A tryptophan, with its broad, flat ring system, sits in a loop at the site where a nanobody is modelled against this target, a MaoC family dehydratase N-terminal domain-containing protein from Gammaproteobacteria. Every structure and outcome here is computed, and none reflects a measured affinity.

Target sequence: MNEYLDYFEDIDIGKRYVATQPFRVSRDDIVAYALMWDWRPHHVDEQAASESLFQGLVACGSHVFAIWTRLSLQAQSESRAQAVMAGLGCEMRIRLPVRPGDEISYSGEVVAKRESKSRGDAGIIETHHELHNQNGDLVFQVDAVTLVRTRPSR

Starting nanobody, numbered sequentially rather than by an antibody scheme: QVQLVETGGGLVQAGGSLRLSCVASGGTSNIIVYGWFRQAPGKERDFVAGIILSSGSTYYQDSVKGRFTISRDNAKNTVYLQMNSLKPEDTAVYYCKAGSPNGDDGYDFSAVWGRGTLVTVSS

Backbone model:
Amino acid sequence: MNEYLDYFEDIDIGKRYVATQPFRVSRDDIVAYALMWDWRPHHVDEQAASESLFQGLVACGSHVFAIWTRLSLQAQSESRAQAVMAGLGCEMRIRLPVRPGDEISYSGEVVAKRESKSRGDAGIIETHHELHNQNGDLVFQVDAVTLVRTRPSR
Amino acid sequence: QVQLVETGGGLVQAGGSLRLSCVASGGTSNIIVYGWFRQAPGKERDFVAGIILSSGSTYYQDSVKGRFTISRDNAKNTVYLQMNSLKPEDTAVYYCKAGSPNGDDGYDFSAVWGRGTLVTVSS
């Protein structure tokens, strides 16, 4: 039994995870990511972006999702990590644009738990994740479902 | 409409250099970005380098930083990829890509690809 893991039984609804360091989103990171994955004018060219509905350069949605992934893993490593077996799915929602220079912070909260119907060694944890900018605005959210191992016998 | 033609590919020994050229023709005045991509055998087409025309800013895949340089000659509607210190893993078909904002709000690009030029780096 690993004393540094939270097994399904150890995880209560309302448990929170917070990353201690924000992630600063640079202009160059936004453009480089978009040039690889999401060629749109408002993600690569400041002049085109200023003339767009966004009125300035913005990170693409998949880039913000990647930032969430990195920060959520950081928060897990800074606490007792869940004994995760698999990610079962997630739903993301973009709430506000992420712009060059933004400092993105992360928090997550367990909102539901249930026993697995098909596995006696696992339960299902649902976590609500939020990203906020330096002004405290909610910019991105993820509702994730994970399969988490039950405490080993003996 | 916009057409891109790459030249400069060929066979080169590891450690050598090549310069690729991409000549744009057609309605080139609306192009705001160029990129170089490459596709190795059995792999997906991956980003190599890009240049934003309004700022002159350049961007590179980590594996080519310090070895490859993207540049352009505005008068010739030509974008270059200078490839130095070539390695066998740089072997690929290299494609030029250009983006022009599309539609009234410019939400998407009208993106155009060249035909590609083969670069082979022997060990």

That tryptophan is the target's Trp39, initially met by the binder's Val33, Phe37, Lys97 and Phe109. Binder Phe47 and Tyr59 cover the helical stretch from target Asp28 to Met36, Ser54 hydrogen-bonds to target Asp45, and Asp108 forms a salt bridge with target Arg40. All substitutions are in the binder, and each variant is built from, and compared with, the best design so far.

What happens when Gly99Leu and Pro101Leu are made together in CDR3?

Prediction: The variant ranks higher and becomes the best design so far. Gly99 only grazes target Trp39, whereas Leu99 rests against both Trp39 and Pro41. Leu101 keeps the proline's contact with target Pro41, which binder Ile32 now also reaches. Added nonpolar coverage of these two rings seems to outweigh the loss of the Asp108 salt bridge and of the contacts from binder Tyr107 to Arg40 and Phe109 to Trp39. Neither substitution can be credited alone.

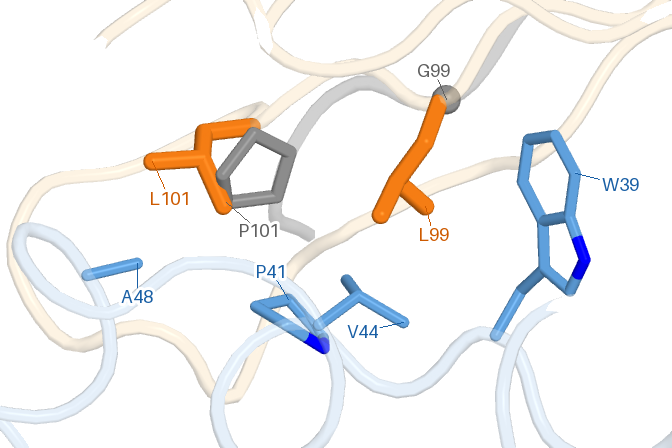
Gly99Leu and Pro101Leu beside target Trp39, Pro41, Val44 and Ala48, with old side chains gray, new ones orange and target residues blue. In every panel, a dashed line is a polar contact in that particular model; only those that persist from model to model count as bonds in the text.

How does the design respond to Ile52Val in CDR2 with Phe109Ser in CDR3?

Prediction: Its rank is about the same, and neither substitution is kept. Ile52 touches target Val31, Leu35 and Asp45, while the shorter valine reaches only Asp45. Ser109 retains phenylalanine's contact with target Pro41 but loses Arg40. The lost contacts appear to be dispensable, at least in this combination.

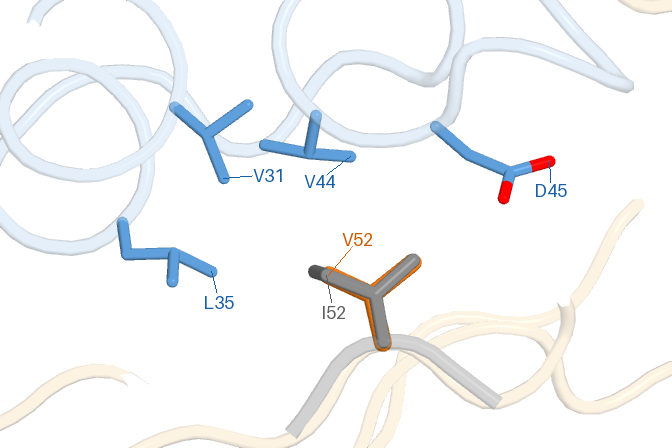
Ile52Val near target Val31, Leu35, Val44 and Asp45.

What is the effect of Ser54Asp in CDR2 with Tyr107Lys in CDR3?

Prediction: The variant is far less likely to bind, by the model, which cannot place it reliably. Ser54 hydrogen-bonds to target Asp45, so an aspartate here would plausibly replace a hydrogen-bond donor with a repelling charge. Tyr107 only brushes target Leu53, but its replacement may also contribute.

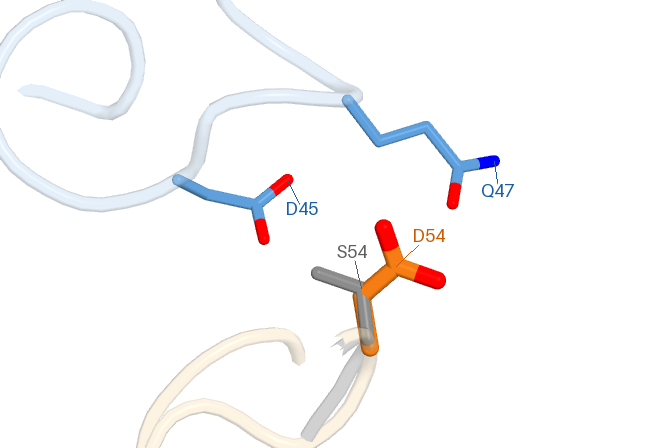
Ser54Asp near target Asp45 and Gln47, with the variant laid onto the earlier design's pose.

How do Tyr59Glu in CDR2 and Ala98Leu in CDR3 fare?

Prediction: The pair is expected to hurt. Tyr59 hydrogen-bonds to target Asp28 and lies across Asp28, Val31, Ala32 and Leu35. Glutamate keeps only Ala32 and Leu35 and brings its negative charge close to Asp28. That is the likelier cause, since position 98 has only marginal contact with target Trp39 either way.

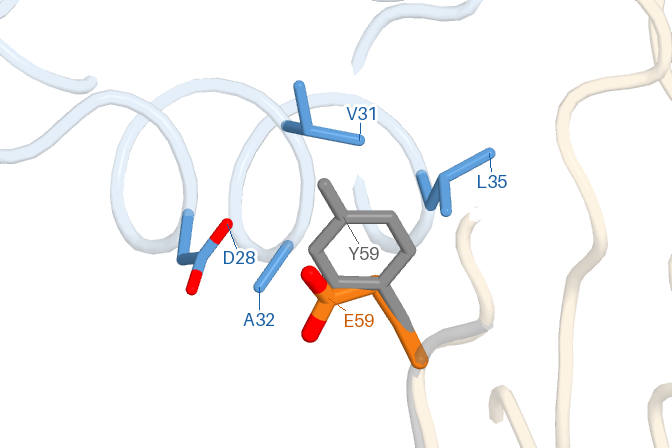
Tyr59Glu beside target Asp28, Val31, Ala32 and Leu35.

What follows from Gly50Leu in CDR2 with Tyr107Phe in CDR3?

Prediction: The design ranks much lower, with no dependable model of the complex. Gly50 just skims target Leu35, and there may be no room for a side chain between them. Tyr107, on the fringe near target Leu53, loses only a hydroxyl, so crowding at position 50 is the more natural, though unproven, explanation.

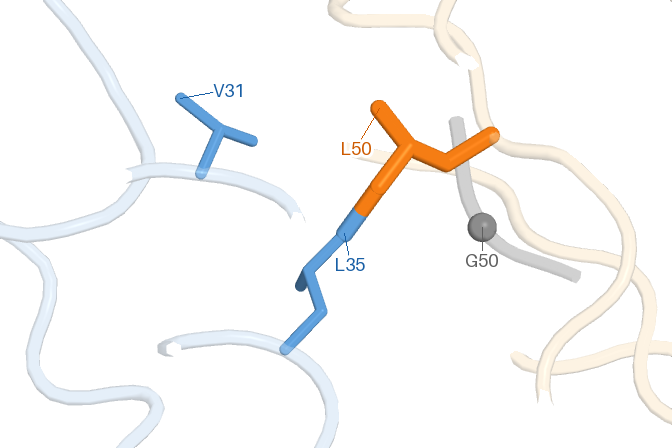
Gly50Leu near target Val31 and Leu35.

What do Val33Ile and Gly35Leu, both in CDR1, do?

Prediction: They are predicted to diminish binding sharply, and no convincing arrangement emerges. Binder Val33 already sits against target Trp39, with binder Gly35 just at the edge of contact. Enlarging both may fill the space the tryptophan needs.

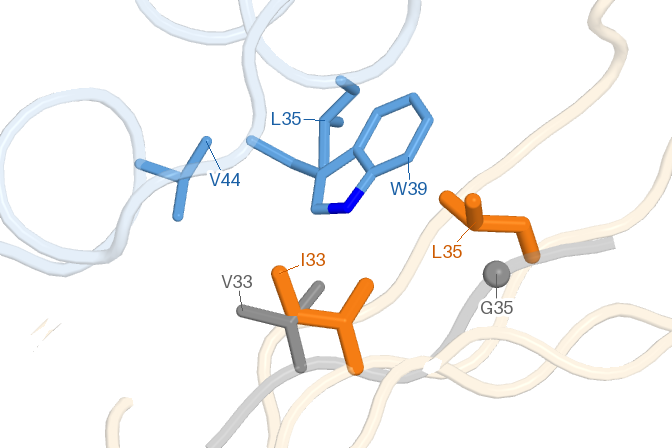
Val33Ile and Gly35Leu near target Leu35, Trp39 and Val44.

Where does a variant with Ile52Glu in CDR2 and Leu99Lys in CDR3 rank?

Prediction: It ranks far lower, and its position on the target is uncertain. Ile52 lies among target Val31, Leu35 and Asp45, where glutamate would meet nonpolar groups and a like charge. Leu99 covers target Trp39 and Pro41, where lysine's charge could be costly to bury. Either substitution might account for the drop.

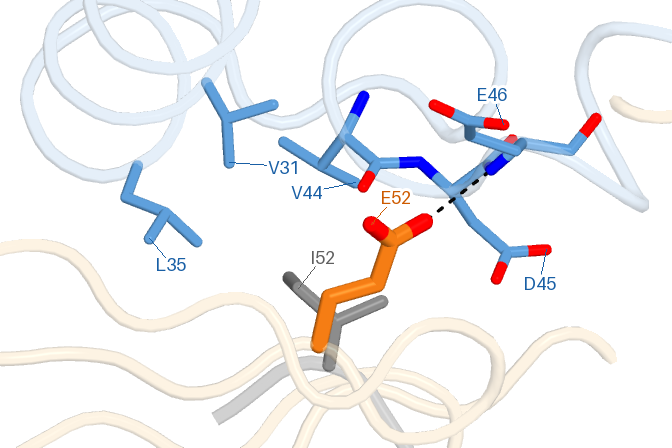
Ile52Glu near target Val31, Leu35, Val44, Asp45 and Glu46.

What does Gly106Ile in CDR3 do alone?

Prediction: It is expected to help, and this variant becomes the best design so far. Glycine makes only glancing contact with target Pro41, while isoleucine settles against Ala48, Glu51 and Ser52. Binder Ser54 also gains contact with target Gln47, and binder Tyr107 with target Ser52. The branched nonpolar side chain seems to extend the interface over the end of a helix and the adjoining loop.

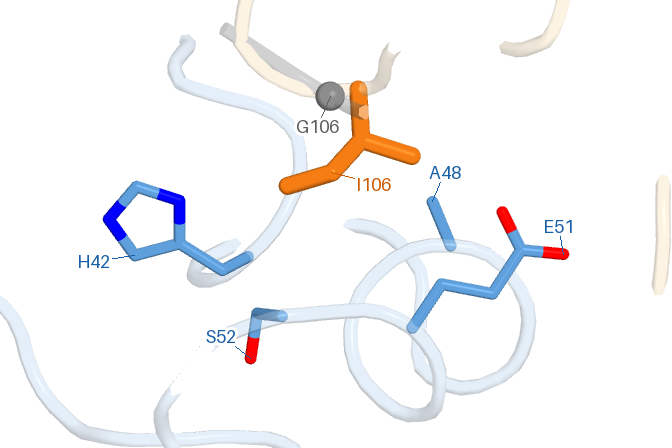
Gly106Ile near target His42, Ala48, Glu51 and Ser52.

How does Phe109Tyr in CDR3 compare?

Prediction: The rank is essentially unchanged, so phenylalanine stays. Both rings lie against target Arg40 and Pro41, and the added hydroxyl finds no new partner.

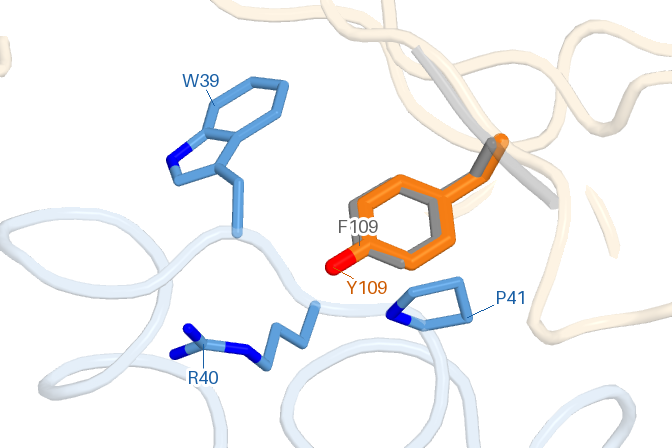
Phe109Tyr beside target Trp39, Arg40 and Pro41.

What comes of Ala111Asn in CDR3?

Prediction: The variant is about as likely to bind, by the model, and is not carried forward. Alanine has no consistent target contact, whereas asparagine hydrogen-bonds to the backbone of target Trp39. Binder Ile32 also picks up target Asp45, and binder Val33 target Val44. These additions bring no clear gain, perhaps because the new hydrogen bond merely replaces one to water.

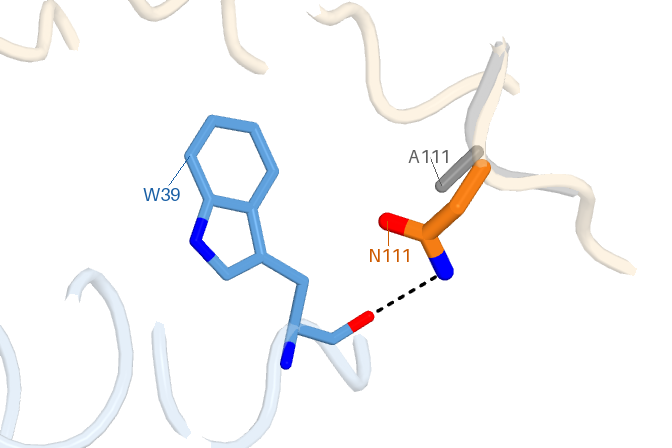
Ala111Asn beside target Trp39.

What happens with Leu99Ile and Phe109Val together in CDR3?

Prediction: The pair is expected to hurt badly, leaving no trustworthy pose. Leu99 covers target Trp39 and Pro41, and Phe109 covers Arg40 and Pro41. Both replacements branch close to the backbone, which may alter their fit or the loop's shape. Lost bulk at 109 is a poor explanation by itself, since serine was tolerated there in an earlier pair.

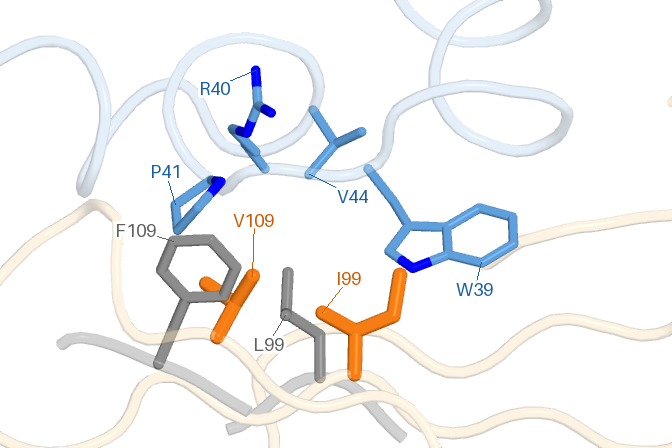
Leu99Ile and Phe109Val near target Trp39, Arg40, Pro41 and Val44.

How does the design fare with Ile52Lys in CDR2 and Tyr107Gln in CDR3?

Prediction: It ranks much lower. Lys52 forms a salt bridge with target Glu46 but gives up isoleucine's contacts with Val31, Leu35 and Asp45. Tyr107, which in the best design so far touches target Ser52 and hydrogen-bonds to the Leu53 backbone, becomes a glutamine that just grazes His42. Binder Ile106 gains target His42, and binder Ser54 loses target Gln47. The salt bridge apparently cannot repay the combined losses.

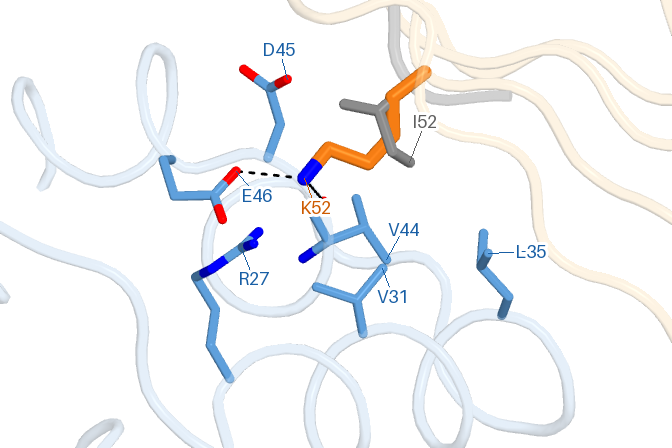
Ile52Lys near target Arg27, Val31, Leu35, Val44, Asp45 and Glu46.

What is the result of Tyr59Leu in CDR2 with Leu101Tyr in CDR3?

Prediction: Binding is predicted to diminish greatly. Leu59 still touches target Asp28, Val31 and Ala32 but loses Leu35 and the hydrogen bond to Asp28. Tyr101 keeps leucine's contact with target Pro41. Binder Val33 and Phe37 slide from target Trp39 to Leu35, and Phe37 takes over target Met36 from binder Phe47. This suggests that the whole nanobody shifts, though either substitution could be responsible.

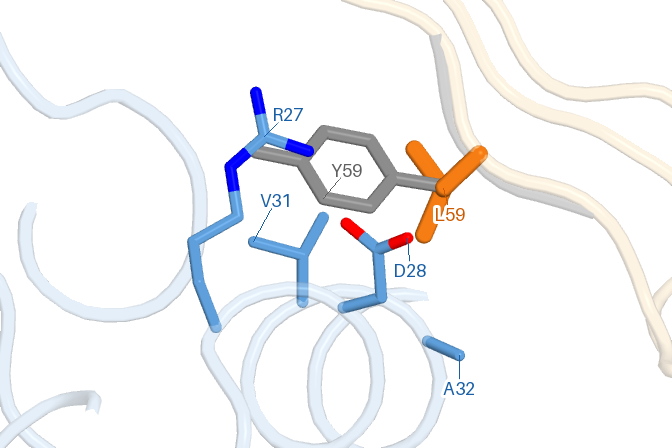
Tyr59Leu near target Arg27, Asp28, Val31 and Ala32, with the old binder laid onto the new pose.

What does Leu99Asn in CDR3 do alone?

Prediction: The variant is much less likely to bind, by the model. Asparagine still touches target Trp39 but loses Pro41. Binder Val33 and Phe37 also part from Trp39, although binder Ala111 now reaches it. Since asparagine is close to leucine in shape but polar, nonpolar character at 99 probably helps hold the surrounding cluster together.

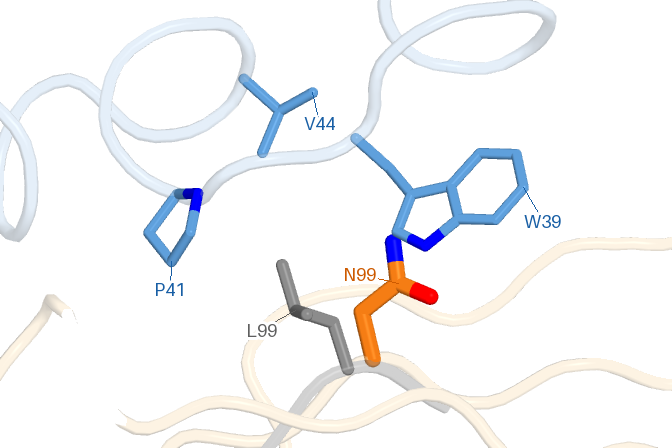
Leu99Asn beside target Trp39, Pro41 and Val44.

How do Leu99Ile and Asp104Gly, both in CDR3, compare?

Prediction: Together they rank lower. Isoleucine keeps target Trp39 but misses Pro41, and Gly104 loses aspartate's faint contact with target Glu51. Binder Val33 leaves target Trp39, and binder Tyr107 leaves target Ser52. Leucine's shape may therefore matter as well as its hydrophobicity, although the glycine could also loosen the loop.

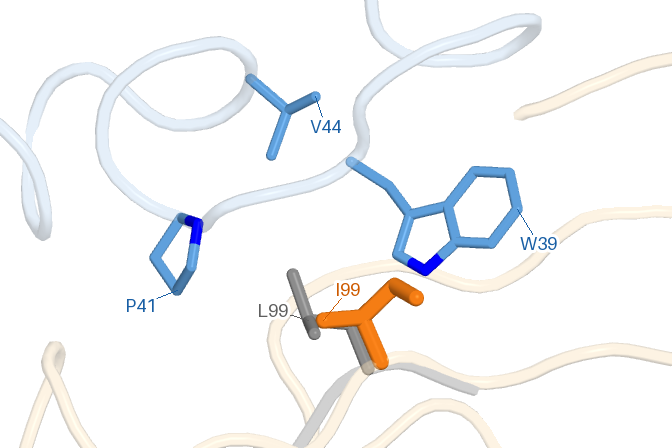
Leu99Ile beside target Trp39, Pro41 and Val44.

What is the effect of Tyr59Arg in CDR2?

Prediction: It is expected to hurt. Arginine trades tyrosine's hydrogen bond to target Asp28 for a salt bridge and keeps contact with Asp28, Val31 and Leu35, but loses Ala32. Together with the glutamate and leucine variants, this suggests that the helix suits a flat ring with a polar tip better than a charged or purely aliphatic side chain.

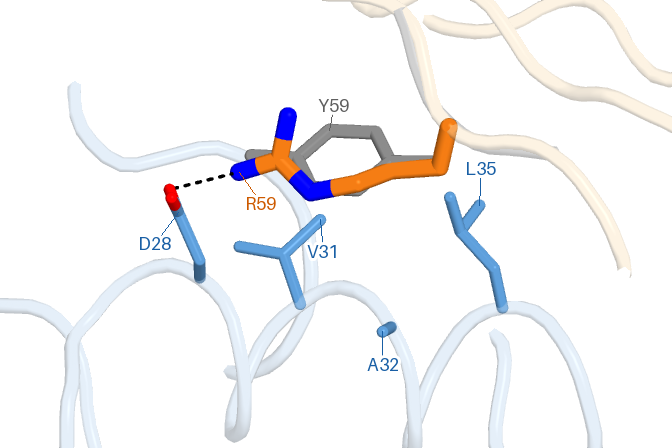
Tyr59Arg beside target Asp28, Val31, Ala32 and Leu35.

The best design overall carries Gly99Leu, Pro101Leu and Gly106Ile. It ranks higher than the starting nanobody, and its predicted interface is moderately confident.

Final sequence: QVQLVETGGGLVQAGGSLRLSCVASGGTSNIIVYGWFRQAPGKERDFVAGIILSSGSTYYQDSVKGRFTISRDNAKNTVYLQMNSLKPEDTAVYYCKALSLNGDDIYDFSAVWGRGTLVTVSS

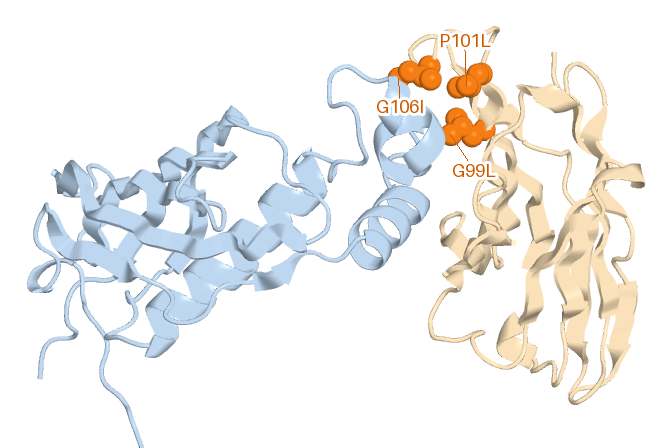
The whole final complex, with the target pale blue, the binder pale orange and side chains that differ from the start as orange spheres.

The predictions favor a binder that surrounds target Trp39 and Pro41 with well-fitted, largely nonpolar surface. Binder Val33, Phe37, Lys97 and Leu99 meet the tryptophan, while Ile32, Leu99, Leu101 and Phe109 meet the proline, with leucine the preferred residue at 99 and some latitude at 109. They also favor isoleucine at 106, against target Ala48, Glu51 and Ser52, and tyrosine at 59, spanning the helix and hydrogen-bonding to Asp28 while Phe47 covers target Leu35 and Met36.

On the weaker evidence of paired substitutions, they favor an aliphatic residue at binder position 52, serine at 54 facing target Asp45, and tyrosine at 107. They disfavor added bulk at 33, 35 and 50, and acidic side chains near target Asp28 or Asp45. The clearest things to avoid are a polar residue at 99 and trading the tyrosine ring at 59 for a salt bridge.